# A minibinder at the edge of an oxidoreductase sheet

The target is an SDR family NAD(P)-dependent oxidoreductase from Bacillales: MFQHISLDTEPEGIYVINNAGVLAPNGPIDQNKTEDMIENLQVNLIAPMVITSHFVKHTKHIKTDKRIMNISSASAKYLLPSQSCYSTSKAALDSFSKSISLEQADQPYPVKIAAVYPGVIDTQLQTEIRSVRKEDFPTVDQFIQLEKEGRLQSAEVTAHLLIDLLNSEEFGQPPVVENLVPISG

The starting design is a 68-residue minibinder: RRRRYRDFLVRILARFLPPLPANLDGDHYIAIVIVRYPDDDGWRYRIFVLYSRPDNGEITATVDVEER

This is the structural model for those sequences.
Amino acid sequence: MFQHISLDTEPEGIYVINNAGVLAPNGPIDQNKTEDMIENLQVNLIAPMVITSHFVKHTKHIKTDKRIMNISSASAKYLLPSQSCYSTSKAALDSFSKSISLEQADQPYPVKIAAVYPGVIDTQLQTEIRSVRKEDFPTVDQFIQLEKEGRLQSAEVTAHLLIDLLNSEEFGQPPVVENLVPISG
Amino acid sequence: RRRRYRDFLVRILARFLPPLPANLDGDHYIAIVIVRYPDDDGWRYRIFVLYSRPDNGEITATVDVEER
Repeated sequence: MFQHISLDTEPEGIYVINNAGVLAPNGPIDQNKTEDMIENLQVNLIAPMVITSHFVKHTKHIKTDKRIMNISSASAKYLLPSQSCYSTSKAALDSFSKSISLEQADQPYPVKIAAVYPGVIDTQLQTEIRSVRKEDFPTVDQFIQLEKEGRLQSAEVTAHLLIDLLNSEEFGQPPVVENLVPISG
Repeated sequence: RRRRYRDFLVRILARFLPPLPANLDGDHYIAIVIVRYPDDDGWRYRIFVLYSRPDNGEITATVDVEER
């Protein structure tokens, strides 16, 4: 996994963004398929945990700035019916991020880690677009195009905020960032 | 120069923000790794995109080389 980080020169920083975001399964708990719940946890939680484990192990002898940003969700904290698996995986990711932050605090070249709530890009707009049927193409296509264009702009704005946060001097404290705000400079 | 590199990273991240569609083979994009190096006029980056295969959970990487 991180064997490909064999470096020709000394790096100034190594950063990981765990940006997994499988929303499914959506529905009452009795309608959730076991395999869909497993996949959700594998992508949203286990992959970030495994990536973090391998990153810390591979880079512990590298004297550089090391950061992990975990894309979480306000759904970890502000719960809605029919989102139990997604909310659970994101809440666990928040807890994992706090735990690693505590563990890294005493290291000479610590991995700074934070779970971040990205806000406006959280899930629901893509679900609405995926539910569009073929039957109403002309009118729905105009709305899809407008939402698609707005969503792309929102993704770029969110990415801008996330990159500014990742590069901030205070990154990693707090280990859960619930509100993205513009950082000047 | 620093702004150009930040704008490049923003464009890369915006492509991979959740929720992501699977790629054409059904793999999940799961992570981005960025390695930053010093350069005369700013920073140079190597970028790795990590995927998880749905059938076996195998994690694979692709390397994108940053421009100055």

The binder's first strand pairs with the target backbone from Glu12 to Ala20. Its helix lies along target residues Ala155 to Asp164, while its other strands reach target Met1 and Ile51. All structures and binding effects here are computed, not measured. Each round mutates the working design, meaning the best binder so far.

## The paired strand and the helix face

Round 1. Binder Val33 rests against target Phe2 and Val16. Does the binder bind the target better with V33L?

Prediction: No, about the same. Leucine keeps target Phe2 and trades Val16 for Ile5, apparently an even exchange of nonpolar contacts. The starting sequence remains the working design.

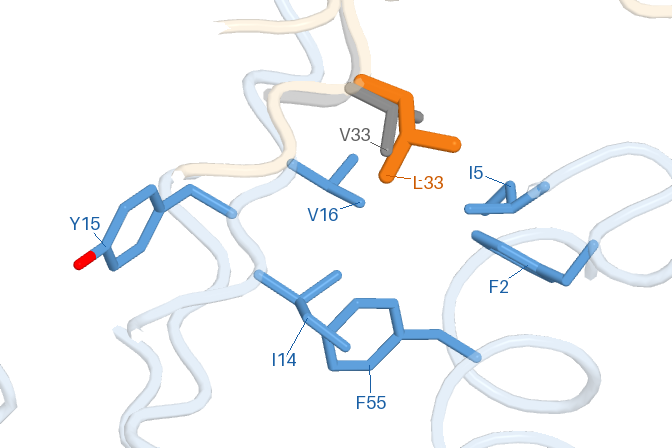
V33L near target Phe2, Ile5 and Val16, with the old side chain gray, the new one orange and target residues blue. Each close-up shows one of several predicted models, with close polar atoms joined by dashes; the text follows the consensus of the predictions, so the two can differ.

Round 2. Binder Leu17 touches target Ala155, Thr158, Ala159 and Leu162, and binder Pro38 touches target Glu12. Does the L17A+P38E variant bind more tightly than the working design?

Prediction: No, binding is essentially unchanged, and neither mutation is kept. Alanine has no lasting contact, and glutamate puts a like charge beside target Glu12. New packing elsewhere, including binder Ala31 on target Asn18, may compensate.

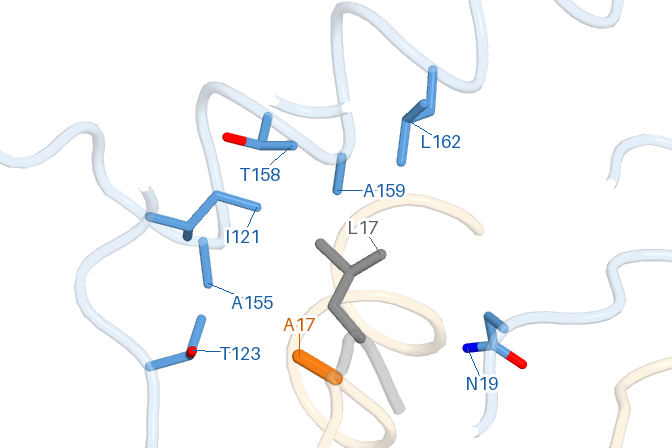
L17A beside target Ala155, Thr158, Ala159 and Leu162.

Round 3. Binder Val10 sits on target Ala159, His160 and Ile163, while binder Ala14 only grazes that helix. What is the effect of V10I+A14H on binding?

Prediction: Neutral. Isoleucine keeps the same partners, and histidine settles against target Ala155 and Glu156. The extra bulk seems to fit without helping, and the pair is set aside.

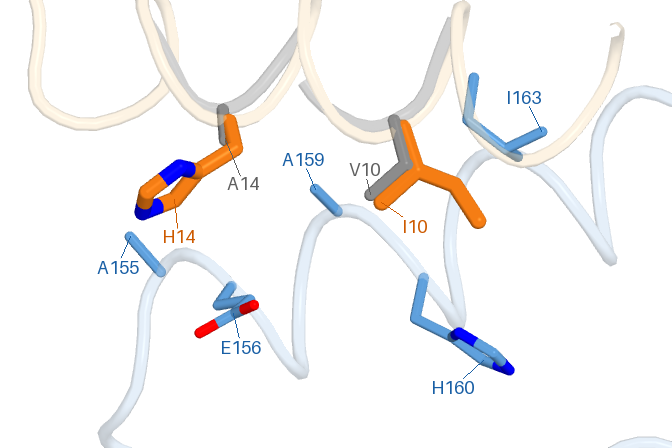
V10I+A14H facing target Ala155, Glu156, Ala159, His160 and Ile163.

Round 4. Binder Arg36 forms a salt bridge with target Glu12 and a hydrogen bond with Tyr15; binder Ala14 makes only glancing contact. Does A14H+R36A bring about stronger binding?

Prediction: No, binding matches the working design, which stays. Histidine again meets target Ala155 and Glu156. Binder Ala36 retains only the backbone hydrogen bonds to target Glu12 and Gly13, suggesting that the arginine side chain is dispensable.

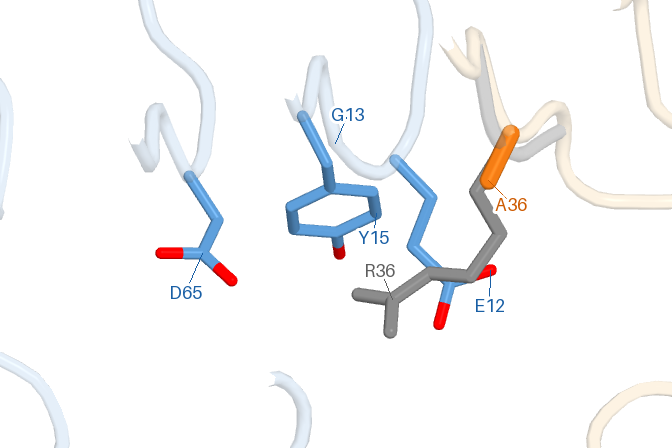
R36A near target Glu12, Gly13 and Tyr15.

Round 5. Binder Leu9 touches target Ile163, and binder Ile34 lies against target Tyr15. Suppose L9N+I34T were present: would this be a poorer binder?

Prediction: Yes, a poorer one, so the pair is dropped. Asparagine still reaches target Ile163, while threonine keeps the backbone bond to target Tyr15 but loses the packing. Polar groups probably suit these nonpolar contacts badly, though either mutation could be responsible.

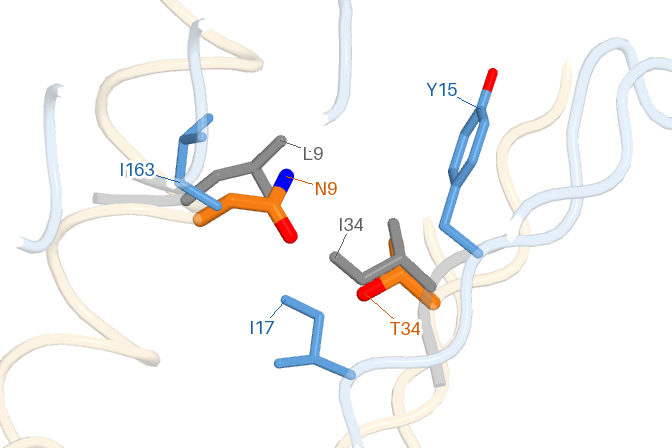
L9N+I34T with target Tyr15, Ile17 and Ile163.

Round 6. Binder Leu13 nestles among target Ile17, Ala159, Leu162 and Ile163, and binder Pro19 brushes target Gly21. What does L13M+P19Q do to binding?

Prediction: Nothing notable, and the working design stands. Methionine exchanges target Leu162 for Asn19, and glutamine finds no steady partner. A flexible nonpolar chain can apparently stand in for leucine.

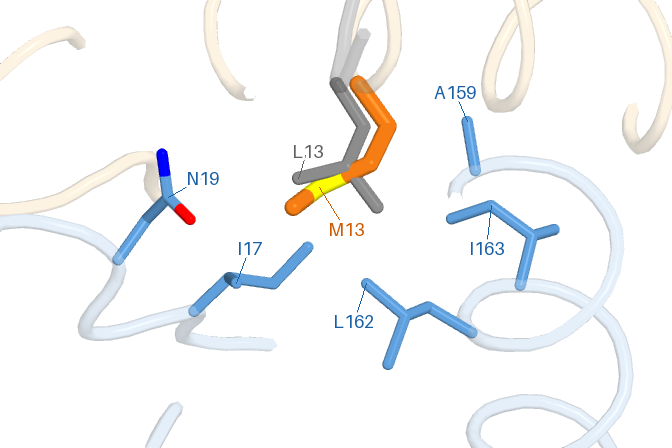
L13M among target Ile17, Asn19, Ala159, Leu162 and Ile163.

Round 7. Binder Val10 and Leu17 lie along the target helix, both touching its Ala159. Does the binder bind better with V10A+L17S?

Prediction: No, about the same, so neither is adopted. Alanine keeps target Ala159 and His160 but loses Ile163, and serine scarcely reaches target Ala155. New hydrogen bonds, from binder Asp7 and Tyr29 to target His160 and Asn19 respectively, may offset the lost packing.

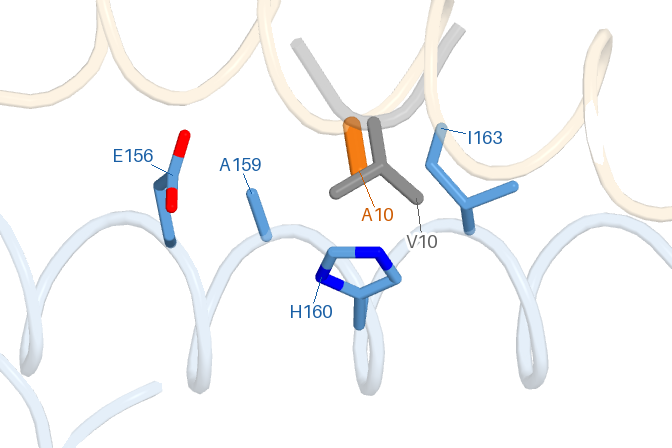
V10A opposite target Ala159, His160 and Ile163.

## The two ends of the paired strand

Round 8. Binder Leu20 has no steady target contact, while binder Arg36 engages target Glu12, Gly13 and Tyr15. Does the L20Q+R36P variant bind more tightly than the working design?

Prediction: Yes, it binds more tightly and becomes the working design. Glutamine also has no steady contact. Proline gives up the salt bridge, keeps a backbone bond to target Glu12 and rests on Gly13 and Tyr15. Nearby, binder Val35 and Tyr37 gain target Pro11 and Glu10. Proline may hold the strand's end in a favorable shape, but its effect cannot be separated from that of L20Q.

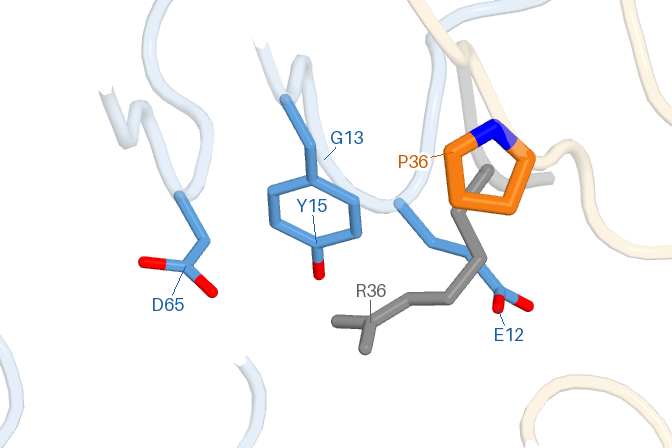
R36P beside target Glu12, Gly13 and Tyr15.

Round 9. Binder Ile30 bonds to the backbone of target Ala20 and touches Ala20, Ala47 and Ile51. What is the effect of I30V on binding?

Prediction: Positive, and by a large margin, so I30V joins the working design. Valine keeps the backbone bond and trades target Ile51 for Val43. Farther away, binder Arg3, Arg4 and Tyr5 gain interactions with target Asn167, Glu12 and Tyr15, respectively. A slightly smaller side chain that still packs may let the whole binder seat better.

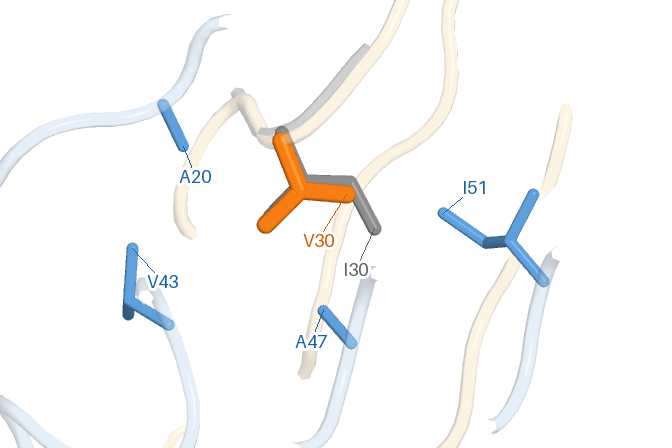
I30V among target Ala20, Val43, Ala47 and Ile51.

## The central contacts and the binder's N-terminus

Round 10. Binder Leu13 and Leu17 share target Ala159 and Leu162, and the former also reaches target Ile17. Does L13V+L17Q bring about stronger binding?

Prediction: No, binding weakens greatly, and the pair is rejected. Valine loses target Ile17 and Leu162, and glutamine touches only target Ala155. Since earlier designs tolerate losing binder Leu17, the shorter residue at position 13 is the likelier cause, though it is not tested alone.

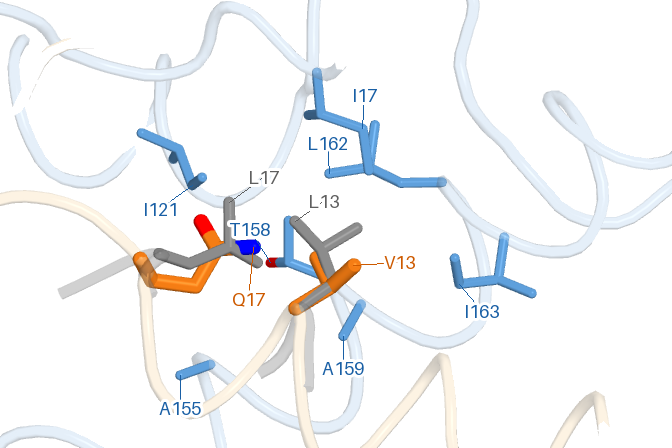
L13V+L17Q facing target Ile17, Ala155, Ala159, Leu162 and Ile163.

Round 11. Binder Tyr29 lies against target Asn19 and hydrogen-bonds to it. Would Y29V make this a poorer binder?

Prediction: Yes, a far poorer one, so tyrosine stays. Valine only skims target Asn19 and Ala20, and the N-terminal interactions gained in round 9 disappear. It is probably too short to replace the ring, and it has no hydroxyl.

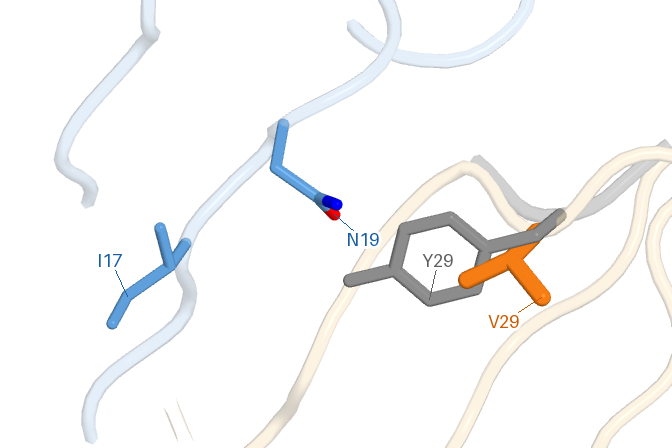
Y29V next to target Ile17 and Asn19.

Round 12. Binder Tyr5 touches target Glu12 and hydrogen-bonds to Tyr15; binder Val33 meets target Phe2 and Val16. What does Y5N+V33I do to binding?

Prediction: It weakens binding and is not kept. Isoleucine preserves valine's partners, but asparagine has none, and binder Arg4 loses its salt bridge. With leucine tolerated at position 33 earlier, the missing tyrosine is the more plausible cause.

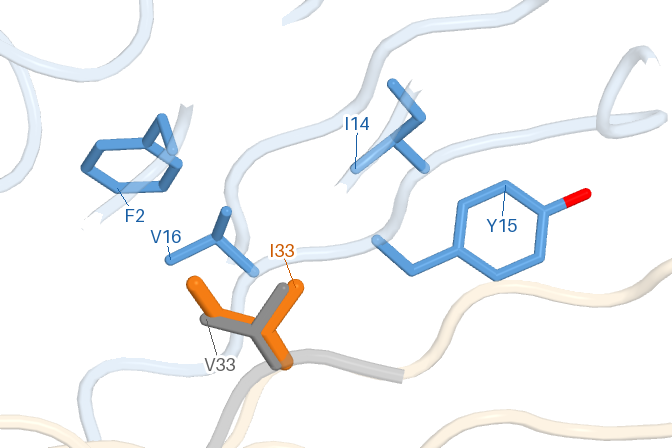
V33I near target Phe2 and Val16.

Round 13. Binder Tyr29 engages target Asn19, and binder Val30 sits against target Ala20, Val43 and Ala47. Does the binder bind better with Y29F+V30A?

Prediction: No, worse, and both are discarded. Phenylalanine contacts target Asn19 and Ala20 without the hydrogen bond, while alanine keeps only its backbone bond to target Ala20. The lost hydroxyl, the lost packing or both could account for the drop.

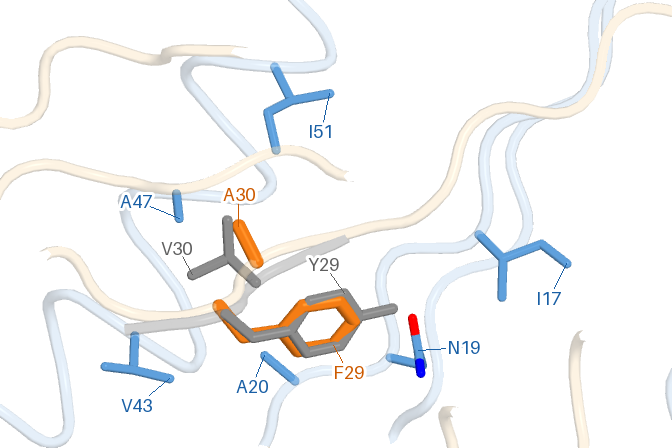
Y29F+V30A with target Asn19, Ala20, Val43 and Ala47.

Round 14. Binder Arg3 forms a salt bridge with target Asp65, touches Asn167 and lies near the like-charged Arg67. Binder Pro19 rests on target Gln124. Does the R3Q+P19A variant bind more tightly?

Prediction: No, binding is weaker, and the working design is unchanged. Glutamine has no lasting contact, alanine hardly reaches target Gln124, and binder Tyr5 lets go of target Tyr15. These losses seem to outweigh any relief from charge repulsion.

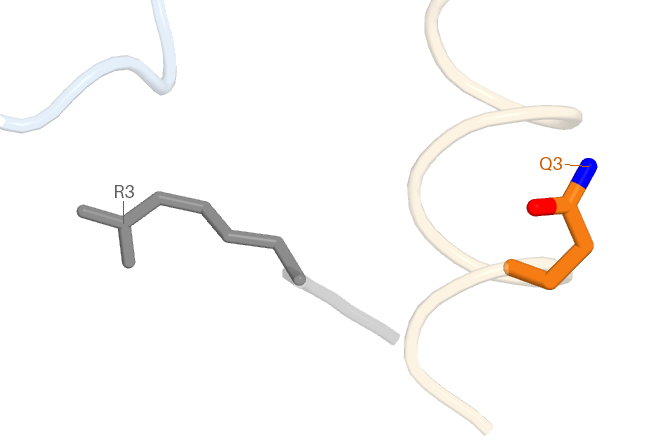
R3Q, with the old binder laid onto the new pose and no target residue close enough to draw.

## The target's N-terminus and the facing helices

Round 15. Binder Leu50, on the second strand, touches target Met1 and Ile51. What is the effect of L50F on binding?

Prediction: Negative, and strongly so; leucine stays. Phenylalanine keeps both partners and adds target Phe2, so the local contacts do not explain the result. The ring may shift the binder, whose Arg3, Arg4 and Tyr5 all lose interactions.

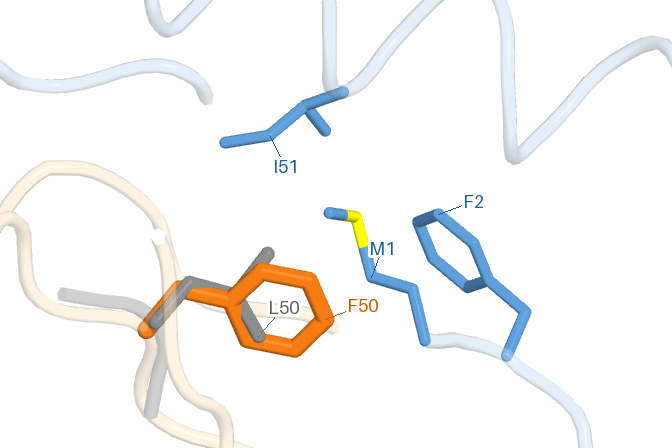
L50F against target Met1, Phe2 and Ile51.

Round 16. Binder Val10 meets target Ala159, His160 and Ile163, while binder Ala61, on the third strand, has no steady partner. Does V10S+A61V bring about stronger binding?

Prediction: No, binding weakens, and neither is carried forward. Serine hydrogen-bonds to target His160 but loses Ala159 and Ile163, while the new valine reaches target Met1. Position 10 accepts alanine and isoleucine in earlier pairs, so polarity may be the problem, although A61V could contribute.

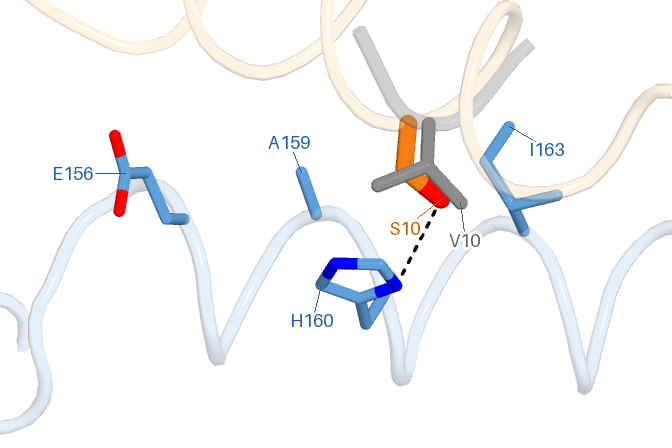
V10S beside target Ala159, His160 and Ile163.

Round 17. Binder Tyr37 lies on the target loop at Leu7, Thr9 and Pro11. Suppose Y37F were present: would binding be poorer?

Prediction: Yes, poorer, so tyrosine is retained. Phenylalanine swaps target Leu7 for Glu10, and the binder's N-terminus again loses contacts. The hydroxyl may help position the ring, though no hydrogen bond to the target is seen for it.

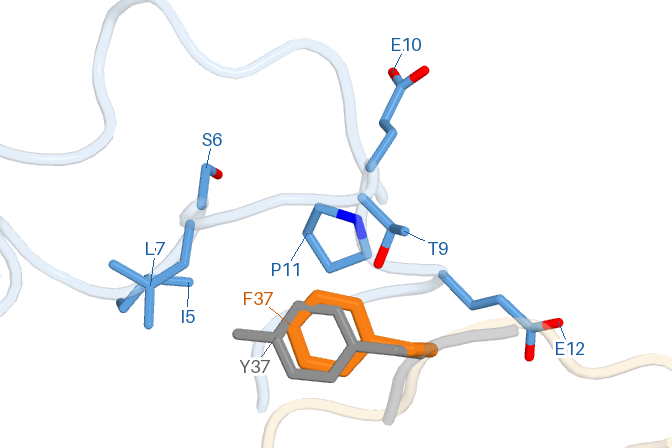
Y37F along target Leu7, Thr9, Glu10 and Pro11.

Round 18. Binder Leu13 spans target Ile17, Ala159, Leu162 and Ile163, while binder Arg53 just brushes target Gln42. What does L13I+R53I do to binding?

Prediction: It weakens binding sharply and is rejected. Binder Ile13 loses target Leu162, and binder Ile53 has no steady contact. Methionine at position 13 gives up that same contact without evident cost, so the trouble may be branching near the backbone, which isoleucine shares with valine and which suits helices less well. R53I may also play a part.

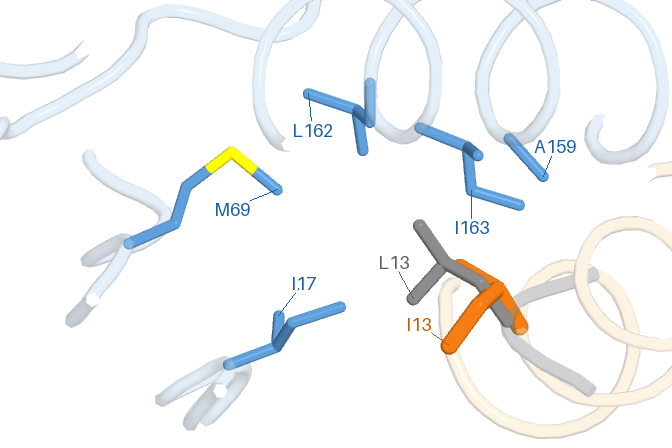
L13I among target Ile17, Ala159, Leu162 and Ile163.

## The whole interface

The best design carries L20Q+I30V+R36P and is predicted to bind far better than the start: RRRRYRDFLVRILARFLPPQPANLDGDHYVAIVIVPYPDDDGWRYRIFVLYSRPDNGEITATVDVEER

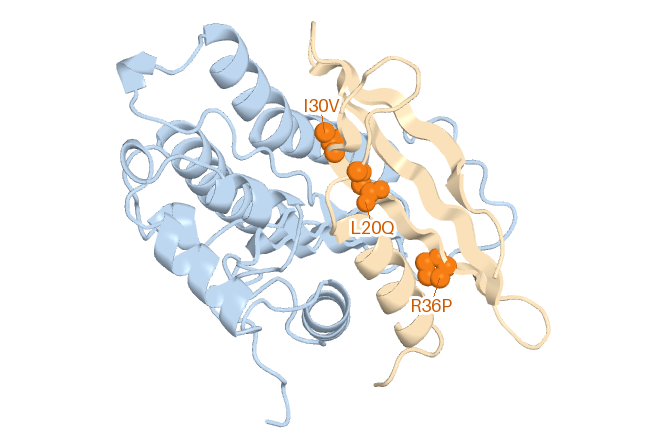
The final complex, with the target pale blue, the binder pale orange and side chains that differ from the start as orange spheres.

What does this target want from a binder? The predictions favor a strand paired with the target backbone through binder positions 30, 32, 34 and 36. The clearest side-chain preferences, each from a single mutation, are valine over isoleucine at 30, tyrosine over valine at 29, tyrosine over phenylalanine at 37 and leucine over phenylalanine at 50. Proline at 36 is favored together with glutamine at 20.

Paired mutations suggest that the binder's helix needs leucine or perhaps methionine at 13, and that positions 9, 10 and 34 should stay nonpolar. Binder positions 14, 17 and 33 look more forgiving, at least in the starting design. Binder Arg3, Arg4 and Tyr5 appear worth preserving, since contacts in that stretch fade in every poorer variant after round 9.

The predictions argue against a bulky ring at binder position 50 and a short side chain at 29 and, less certainly, against valine or isoleucine at 13, alanine at 30 and polar residues on the nonpolar face.